# Fitting a minibinder to a Streptomyces restriction endonuclease

The binder covers two helical stretches and an adjoining loop on a restriction endonuclease from Streptomyces. This surface mixes nonpolar side chains with histidines and charged residues.

Target sequence: MNLKRQPQPPEYPQYLSREEIQAATEEAIKHFCHPRLDHRELNDRLTAYLTALMLMVDHQMACRPHDPEHSSRGAALAQARWILDQPPARGCRAEAKRVHALSVRVDDLLRYLPRDERCPTR

Starting binder, 94 residues: MREYTEEDLELFVEVLMEGNFRWIRFILVESPKEGFLSKEFVEKLIEEFGKEVLKRREEAKELIESLIEVLKEYLEVFPDSEVTKRVLEKLEKN

Backbone model:
């Protein structure tokens, strides 16, 4: 339990939890099933997770320029940047489509999150 | 309670066409199983989504394979769905 503080981190979030992020992307699908609800709060949370994951991937690319996955990291980062550069969603339909787009980008970058297990016994 | 509009239908189909397997499976199988969407609405989605996929079958080969897998799972949960059986038959023919 190393959260004493929220992400006021030096370079990238140190407390990113795979389980927490996966719960948010699962919530996104469930929330989408009610497309006329207000999706703004969920979009804000997914944006925050995506931004944190992008910082992590950007750091990994800087630290490991010869990694075999360097190119795939770059492509994933570019797609995430493109989504975040889009104008704010206006209206329930646009907000719902953005929930889907953000959720997919978050799941894409999760593959680069280091495994949480240090000793995979069992 | 299940007053989904034609605009809602279009939105769901648009998202399904993006081809993310997790989203397709959740919307078509988990949602009616858990009651997030009605079986009636989901079967309308299956019909309309299937039509769109078949229109683009040369470029949607992976999407067709994903949809076949998901519809087989749907029939495990709802074995009496005639709409789903018909759509699955069309997909497997192509």
């Amino acid at each position: 339990m190393n959260l004493k503080r929220q992400p006021q981190p030096p370079e990238y979030p140190q407390y990113l939890s795979r389980e927490e992020i996966q719960a948010a992307t699962e919530e996104a699908i469930k929330h989408f099933c009610h497309p006329r609800l207000d999706h703004r709060e969920l979009n804000d949370r997914l944006t925050a997770y995506l931004t944190a994951l992008m910082l992590m991937v950007d750091h990994q690319m800087a630290c490991r320029p010869h990694d075999p996955e360097h190119s795939s990291r770059g492509a994933a980062l570019a797609q995430a940047r493109w989504i975040l550069d889009q104008p704010p969603a206006r209206g329930c339909r646009a907000e719902a489509k953005r929930v889907h787009a953000l959720s997919v980008r978050v799941d894409d970058l999760l593959r680069y999150l280091p495994r949480d297990e240090r000793c995979p016994t069992r | 309670m299940r007053e989904y509009t034609e605009e809602d239908l279009e939105l769901f189909v648009e998202v399904l066409m993006e081809g993310n397997f997790r989203w397709i499976r959740f919307i078509l199988v988990e949602s009616p199983k858990e009651g997030f969407l009605s079986k009636e609405f989901v079967e309308k989605l299956i019909e309309e989504f299937g039509k769109e996929v078949l229109k683009r079958r040369e470029e949607a080969k992976e999407l067709i394979e994903s949809l076949i897998e998901v519809l087989k799972e749907y029939l495990e949960v709802f074995p009496d769905s005639e709409v789903t059986k018909r759509v699955l038959e069309k997909l497997e023919k192509n």

All structures and binding outcomes here are computed predictions, with no experimental measurement behind them. Each mutant is built on the running best, initially the starting binder.

## 1. Binder Phe12 and Ile27

The substitutions are phenylalanine 12 to serine in helix 1 and isoleucine 27 to alanine in helix 2. Both original residues rest on target Phe32, and Phe12 also meets target Cys33 and Pro35.

In this model, the pair appears to leave the binder far worse at binding. Ser12 keeps only target Phe32, and Ala27 just grazes target Ile29. The smaller side chains probably leave this nonpolar patch underfilled.

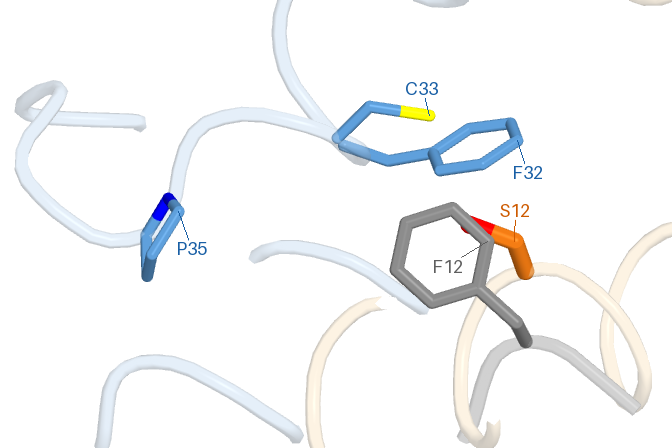
Phenylalanine 12 to serine, with the old side chain gray, the new one orange, and target Phe32, Cys33 and Pro35 blue. The close-ups each come from a single predicted structure, whose polar contacts are dashed; some don't hold up in repeat predictions, and the text doesn't count them.

## 2. Binder Phe12 and Arg22

This mutant changes phenylalanine 12 to leucine, over the same patch, and arginine 22 to valine. From helix 2, Arg22 hydrogen-bonds to target Thr25, lies against Ile29 and forms a salt bridge with Asp107.

The combination is a large predicted loss for binding. Leu12 reaches only target Phe32, while Val22 brushes target Ile29 and cannot replace the polar bonds. Either change could be responsible.

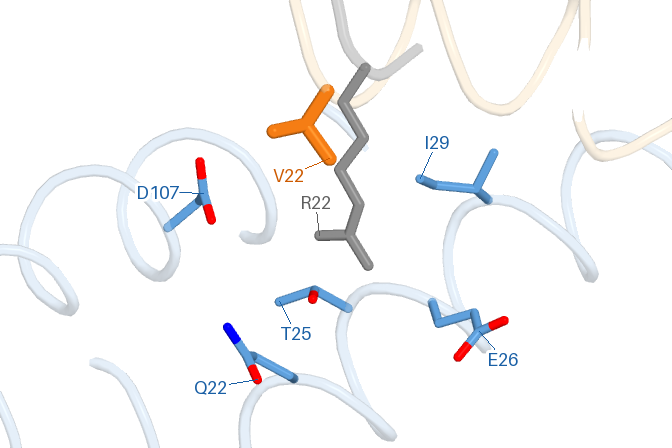
Arginine 22 to valine, with target Gln22, Thr25, Glu26, Ile29 and Asp107.

## 3. Binder Phe12, Phe26, Ile27 and Phe36

Here we have phenylalanine 12 to tyrosine, phenylalanine 26 to histidine, isoleucine 27 to leucine and phenylalanine 36 to tyrosine. Phe12 and Ile27 share target Phe32, Phe26 in helix 2 covers target Ile29 and Lys30, and loop residue Phe36 meets target Lys30.

Computationally, this mutant binds much less favorably than the running best. Tyr12 hydrogen-bonds to the backbone of target Phe32 but loses Cys33 and Pro35. His26 loses target Lys30, Leu27 makes only glancing contact, and Tyr36 shifts to target Cys33 and His34. Thinner packing may outweigh the new bond.

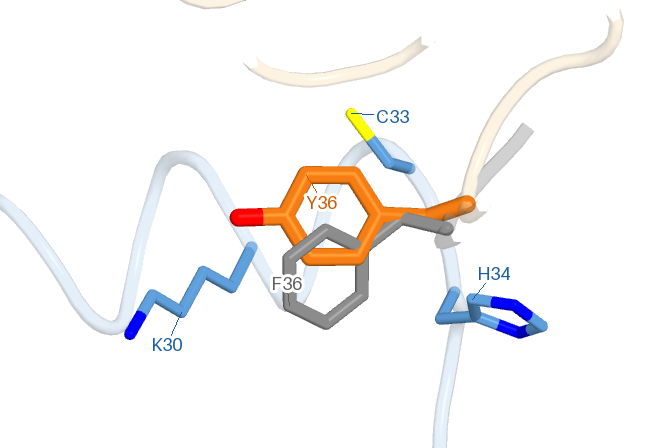
Phenylalanine 36 to tyrosine, with target Lys30, Cys33 and His34.

## 4. Binder Phe12 and Phe36

Phenylalanine 12 to glutamine and phenylalanine 36 to tyrosine replace the rings on the target's Phe32 patch and Lys30, respectively.

The modelled binder appears worse at binding. Gln12 touches target Phe32 and bonds to its backbone but gives up Cys33 and Pro35, while Tyr36 meets target Lys30 and Cys33. Again, a hydrogen bond seems a poor trade for the packing of Phe12.

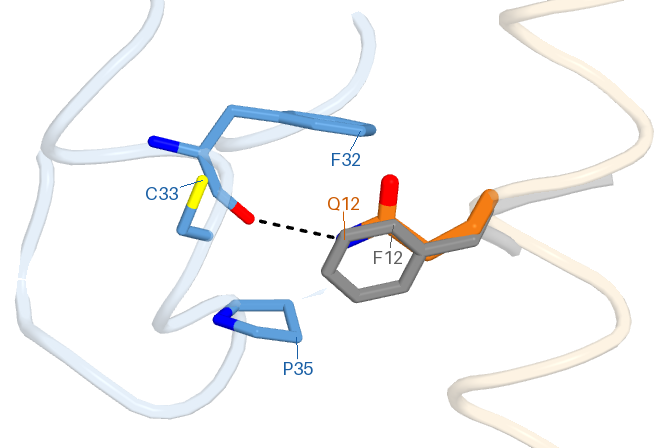
Phenylalanine 12 to glutamine, with target Phe32, Cys33 and Pro35.

## 5. Binder Trp23 and Phe26

Helix 2 receives tryptophan 23 to isoleucine and phenylalanine 26 to tyrosine. Trp23 spans target Ala28, Ile29, Phe32, His100 and Ser103, while Phe26 covers target Ile29 and Lys30.

This is a large computed loss for binding. The binder cannot be placed reliably, so there are no new contacts to read. Isoleucine is plausibly too small to bridge both target helices.

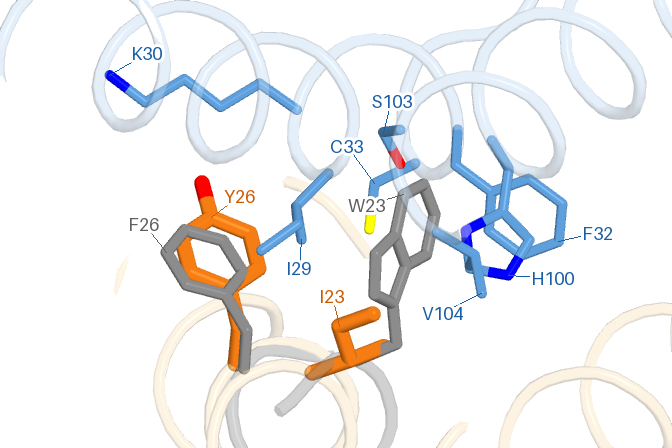
Tryptophan 23 to isoleucine and phenylalanine 26 to tyrosine, with target residues including Ile29, Phe32 and His100.

## 6. Binder Arg2 and Gly19

Arginine 2 to glutamate and glycine 19 to serine alter loop residues that have no consistent target contact.

Computationally, the mutant binds more favorably than the running best, and both substitutions carry forward. Glu2 stays unengaged, but Ser19 hydrogen-bonds to target His100. Binder Val15 gains a backbone bond to that histidine and binder Asn20 bonds to target Asp107, although some nearby packing disappears. This polar network is a likely explanation, but the serine is not tested alone.

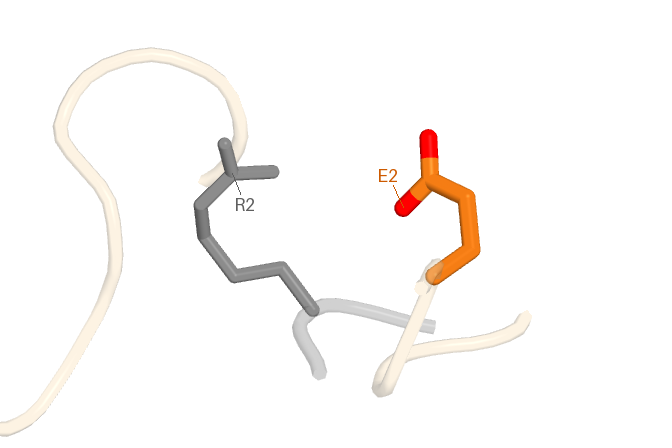
Arginine 2 to glutamate, with the old binder overlaid on the new pose and no target residue near enough to draw.

## 7. Binder Leu11, Phe12, Arg22 and Phe36

The substitutions are leucine 11 to lysine, phenylalanine 12 to tyrosine, arginine 22 to isoleucine and phenylalanine 36 to methionine. Leu11 in helix 1 touches target Phe32, Arg93 and Lys97, and Phe12 touches target Phe32 and Cys33. Arg22 bonds to target Gln22, Thr25 and Asp107, and Phe36 meets target Lys30.

In this model, the set appears to leave binding far worse, and no dependable arrangement emerges. Placing lysine near positive target residues while removing a salt bridge could contribute.

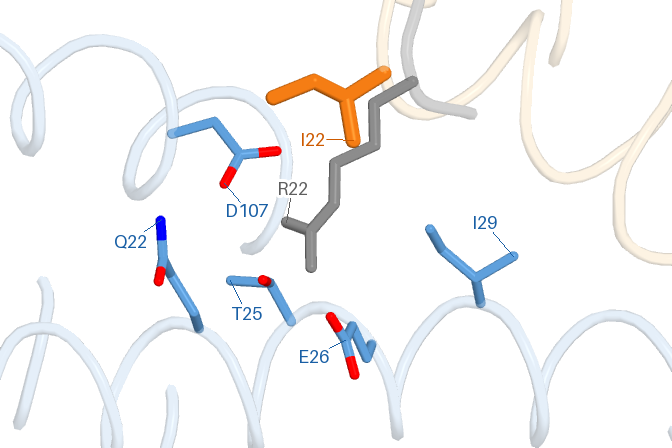
Arginine 22 to isoleucine, with target Gln22, Thr25, Glu26, Ile29 and Asp107.

## 8. Binder Phe36 and Val77

Phenylalanine 36 to isoleucine replaces the ring on target Lys30, and valine 77 to glutamate alters a helix 3 residue with no lasting target contact.

The pair is predicted to be binding-neutral and is not kept. Ile36 settles on target Cys33, and Glu77 finds no partner. Position 36 apparently does not require a ring.

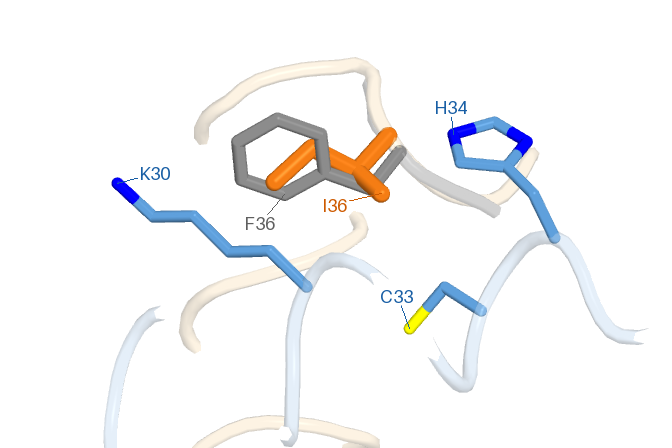
Phenylalanine 36 to isoleucine, with target Lys30, Cys33 and His34.

## 9. Binder Glu18 and Phe26

This mutant combines glutamate 18 to proline with phenylalanine 26 to tyrosine. Glu18 in helix 1 skims target His100 and Val104, and Phe26 covers target Glu26, Ile29 and Lys30.

Computationally, it binds less favorably than the running best. The contacts hardly change and do not explain why. Proline, lacking a backbone NH, may disturb the helix, or the added hydroxyl may fit poorly.

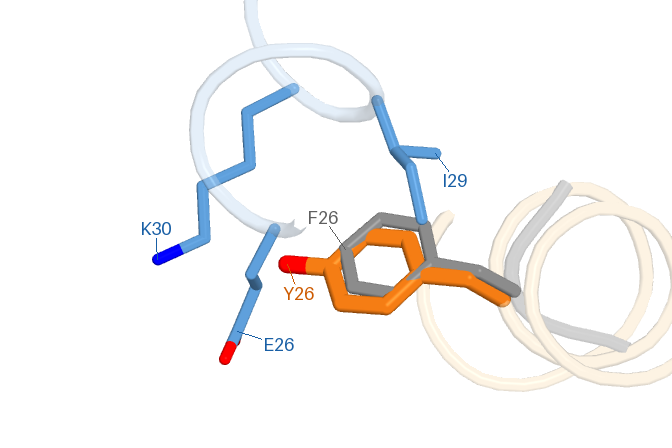
Phenylalanine 26 to tyrosine, with target Glu26, Ile29 and Lys30.

## 10. Binder Asp8, Val15, Glu18 and Phe36

Aspartate 8 to tyrosine, valine 15 to threonine and glutamate 18 to phenylalanine, all in helix 1, accompany phenylalanine 36 to aspartate. Asp8 pairs with target Arg36, Val15 touches target Phe32 and His100, Glu18 skims the surface, and Phe36 meets target Lys30.

The modelled binder appears worse at binding. Tyr8 trades the salt bridge for a hydrogen bond and contact with target Pro35. Thr15 and Phe18 retain their predecessors' contacts, and Asp36 meets target Cys33 and His34. The lost charge pair or the burial of polar groups may be the cost.

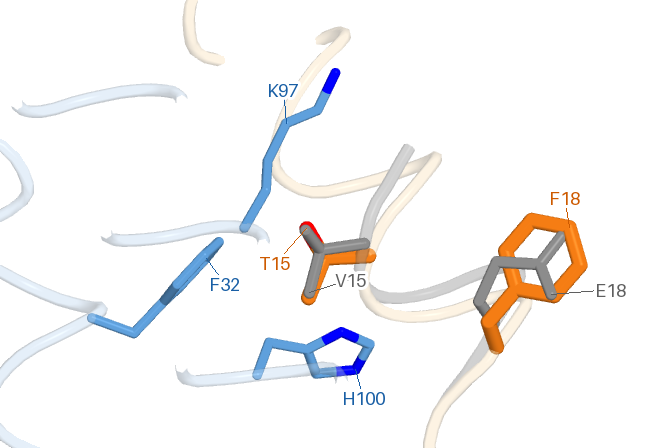
Valine 15 to threonine and glutamate 18 to phenylalanine, with target Phe32, Lys97 and His100.

## 11. Binder Tyr4, Leu9, Arg22 and Phe36

The changes are tyrosine 4 to methionine, leucine 9 to phenylalanine, arginine 22 to lysine and phenylalanine 36 to isoleucine. Loop residue Tyr4 bonds to the backbone of target Cys33, while Leu9 in helix 1 has no regular partner. Arg22 bonds to target Gln22, Thr25 and Asp107, and Phe36 meets target Lys30.

Together they are a predicted gain for binding, giving a new running best. Met4 rests on target Pro35 and Ile36 on target Cys33, while Phe9 stays unengaged. Lys22 keeps the bonds to target Thr25 and Asp107 and touches Ile29. Binder Thr5 and Glu7 gain contacts with target Arg93, and binder Asp8 with target Pro35. A closer fit around the target loop may help, though no substitution can be credited alone.

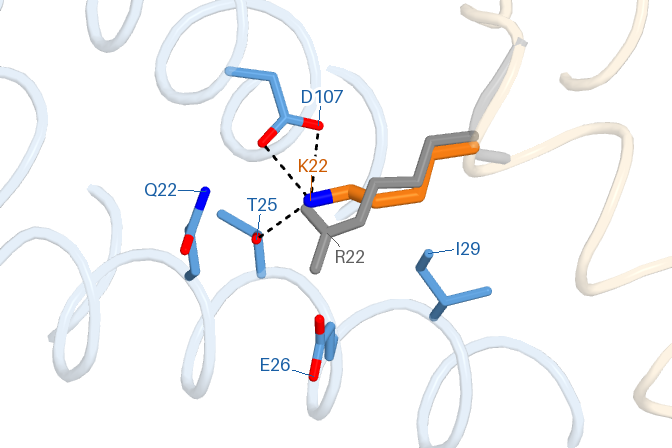
Arginine 22 to lysine, with target Gln22, Thr25, Glu26, Ile29 and Asp107.

## 12. Binder Phe12 and Lys22

Phenylalanine 12 to glutamate replaces the ring on target Phe32, Cys33 and Pro35, and lysine 22 to glutamate replaces the partner of target Asp107.

Computationally, the mutant binds much less favorably than the running best, with no trustworthy placement. Presumably one carboxylate would be buried on a nonpolar patch while the other repels target Asp107.

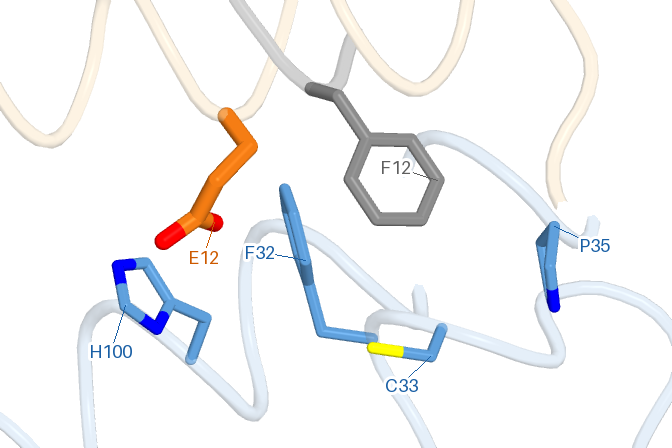
Phenylalanine 12 to glutamate, with target Phe32, Cys33, Pro35 and His100.

## 13. Binder Glu2 and Glu7

This mutant has glutamate 2 to phenylalanine and glutamate 7 to aspartate. Glu2 now forms a salt bridge with target Arg36, and Glu7 in helix 1 leans on target Arg93.

In this model, binding appears no better or worse, and neither substitution is kept. Phe2 disengages, Asp7 makes a backbone hydrogen bond with target Arg93, and that arginine exchanges binder Thr5 and Asp8 for Glu14. These polar contacts seem interchangeable.

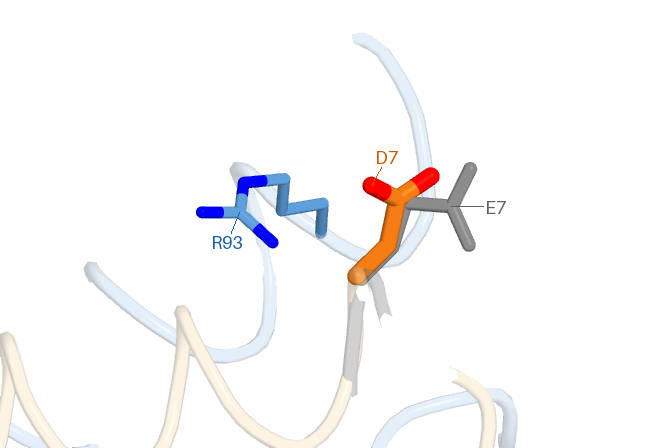
Glutamate 7 to aspartate, with target Arg93.

## 14. Binder Glu3 and Glu7

Glutamate 3 to aspartate shortens a loop residue with a backbone hydrogen bond to target Arg36, and glutamate 7 to aspartate shortens the one on target Arg93.

The pair is computed to be binding-neutral, so the running best stands. Asp3 retains its bond and Asp7 again bonds to target Arg93. Backbone bonds probably depend little on side-chain length.

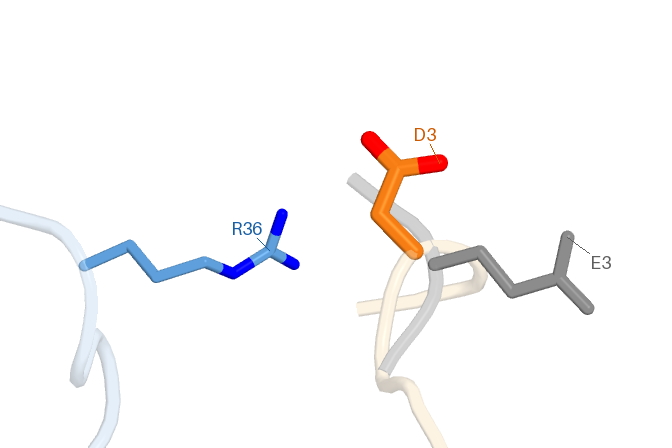
Glutamate 3 to aspartate, with target Arg36.

## 15. Binder Glu2 and Glu14

Glutamate 2 to alanine and, in helix 1, glutamate 14 to histidine replace salt-bridge partners of target Arg36 and Lys97, respectively.

Computationally, the mutant binds comparably to the running best and is set aside. Ala2 grazes target Arg36, while His14 touches and hydrogen-bonds to target Lys97. Neither salt bridge looks essential.

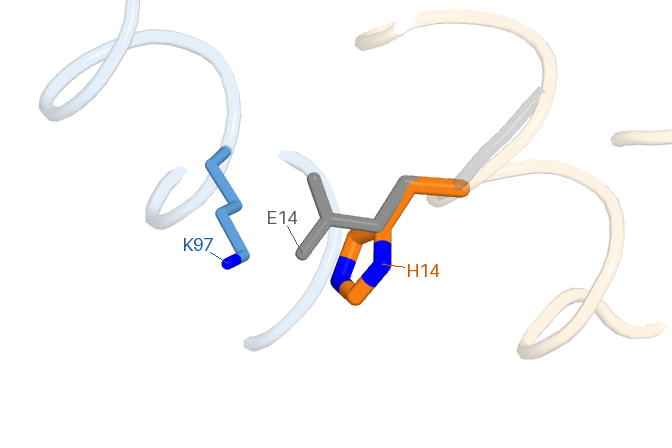
Glutamate 14 to histidine, with target Lys97.

## 16. Binder Trp23 and Phe26

The substitutions are tryptophan 23 to histidine and phenylalanine 26 to tyrosine. Trp23 bridges the target helices and bonds to target Ser103, while Phe26 covers target Ile29, Lys30 and Cys33.

The modelled binder appears far worse at binding. His23 keeps the bond and reaches target Val104 but loses Ala28 and Phe32. Tyr26 retains the old contacts, which points toward the smaller ring at 23, although Tyr26 appears only in mutants that fare worse.

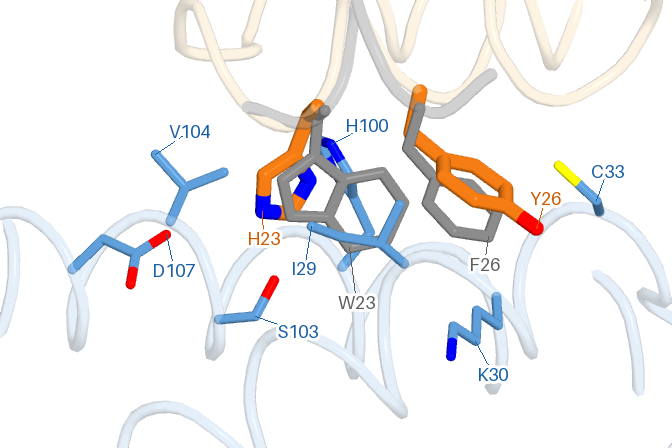
Tryptophan 23 to histidine and phenylalanine 26 to tyrosine, with target residues including Ile29, His100 and Ser103.

## What this target wants

The overall best is mutant 11, which inherits the substitutions of mutant 6 and is predicted to bind far better than the start.

Its sequence: MEEMTEEDFELFVEVLMESNFKWIRFILVESPKEGILSKEFVEKLIEEFGKEVLKRREEAKELIESLIEVLKEYLEVFPDSEVTKRVLEKLEKN

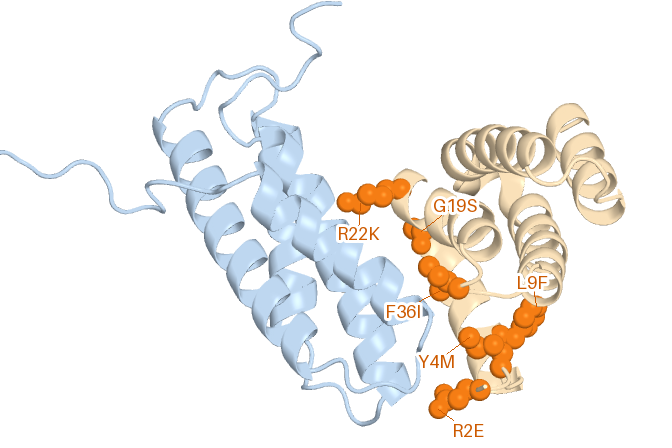
The final complex, with the target pale blue, the binder pale orange and side chains that differ from the start as orange spheres.

The predictions favor broad nonpolar cover of target Ile29, Phe32, Cys33 and Pro35. On the binder, that means phenylalanine at 12 and 26 and tryptophan at 23, supported by Met4, Leu11, Val15, Ile27, Ile36 and Leu37. They also favor a positive side chain at binder position 22, facing target Asp107, and a small hydrogen-bonding one at 19, facing target His100. Binder positions 2, 3, 7 and 14 appear more forgiving.

Because every mutant combines substitutions, these assignments are inferences. The predictions argue against shrinking the central aromatic residues or making them more polar, removing or reversing the charge at binder position 22, and putting proline in helix 1.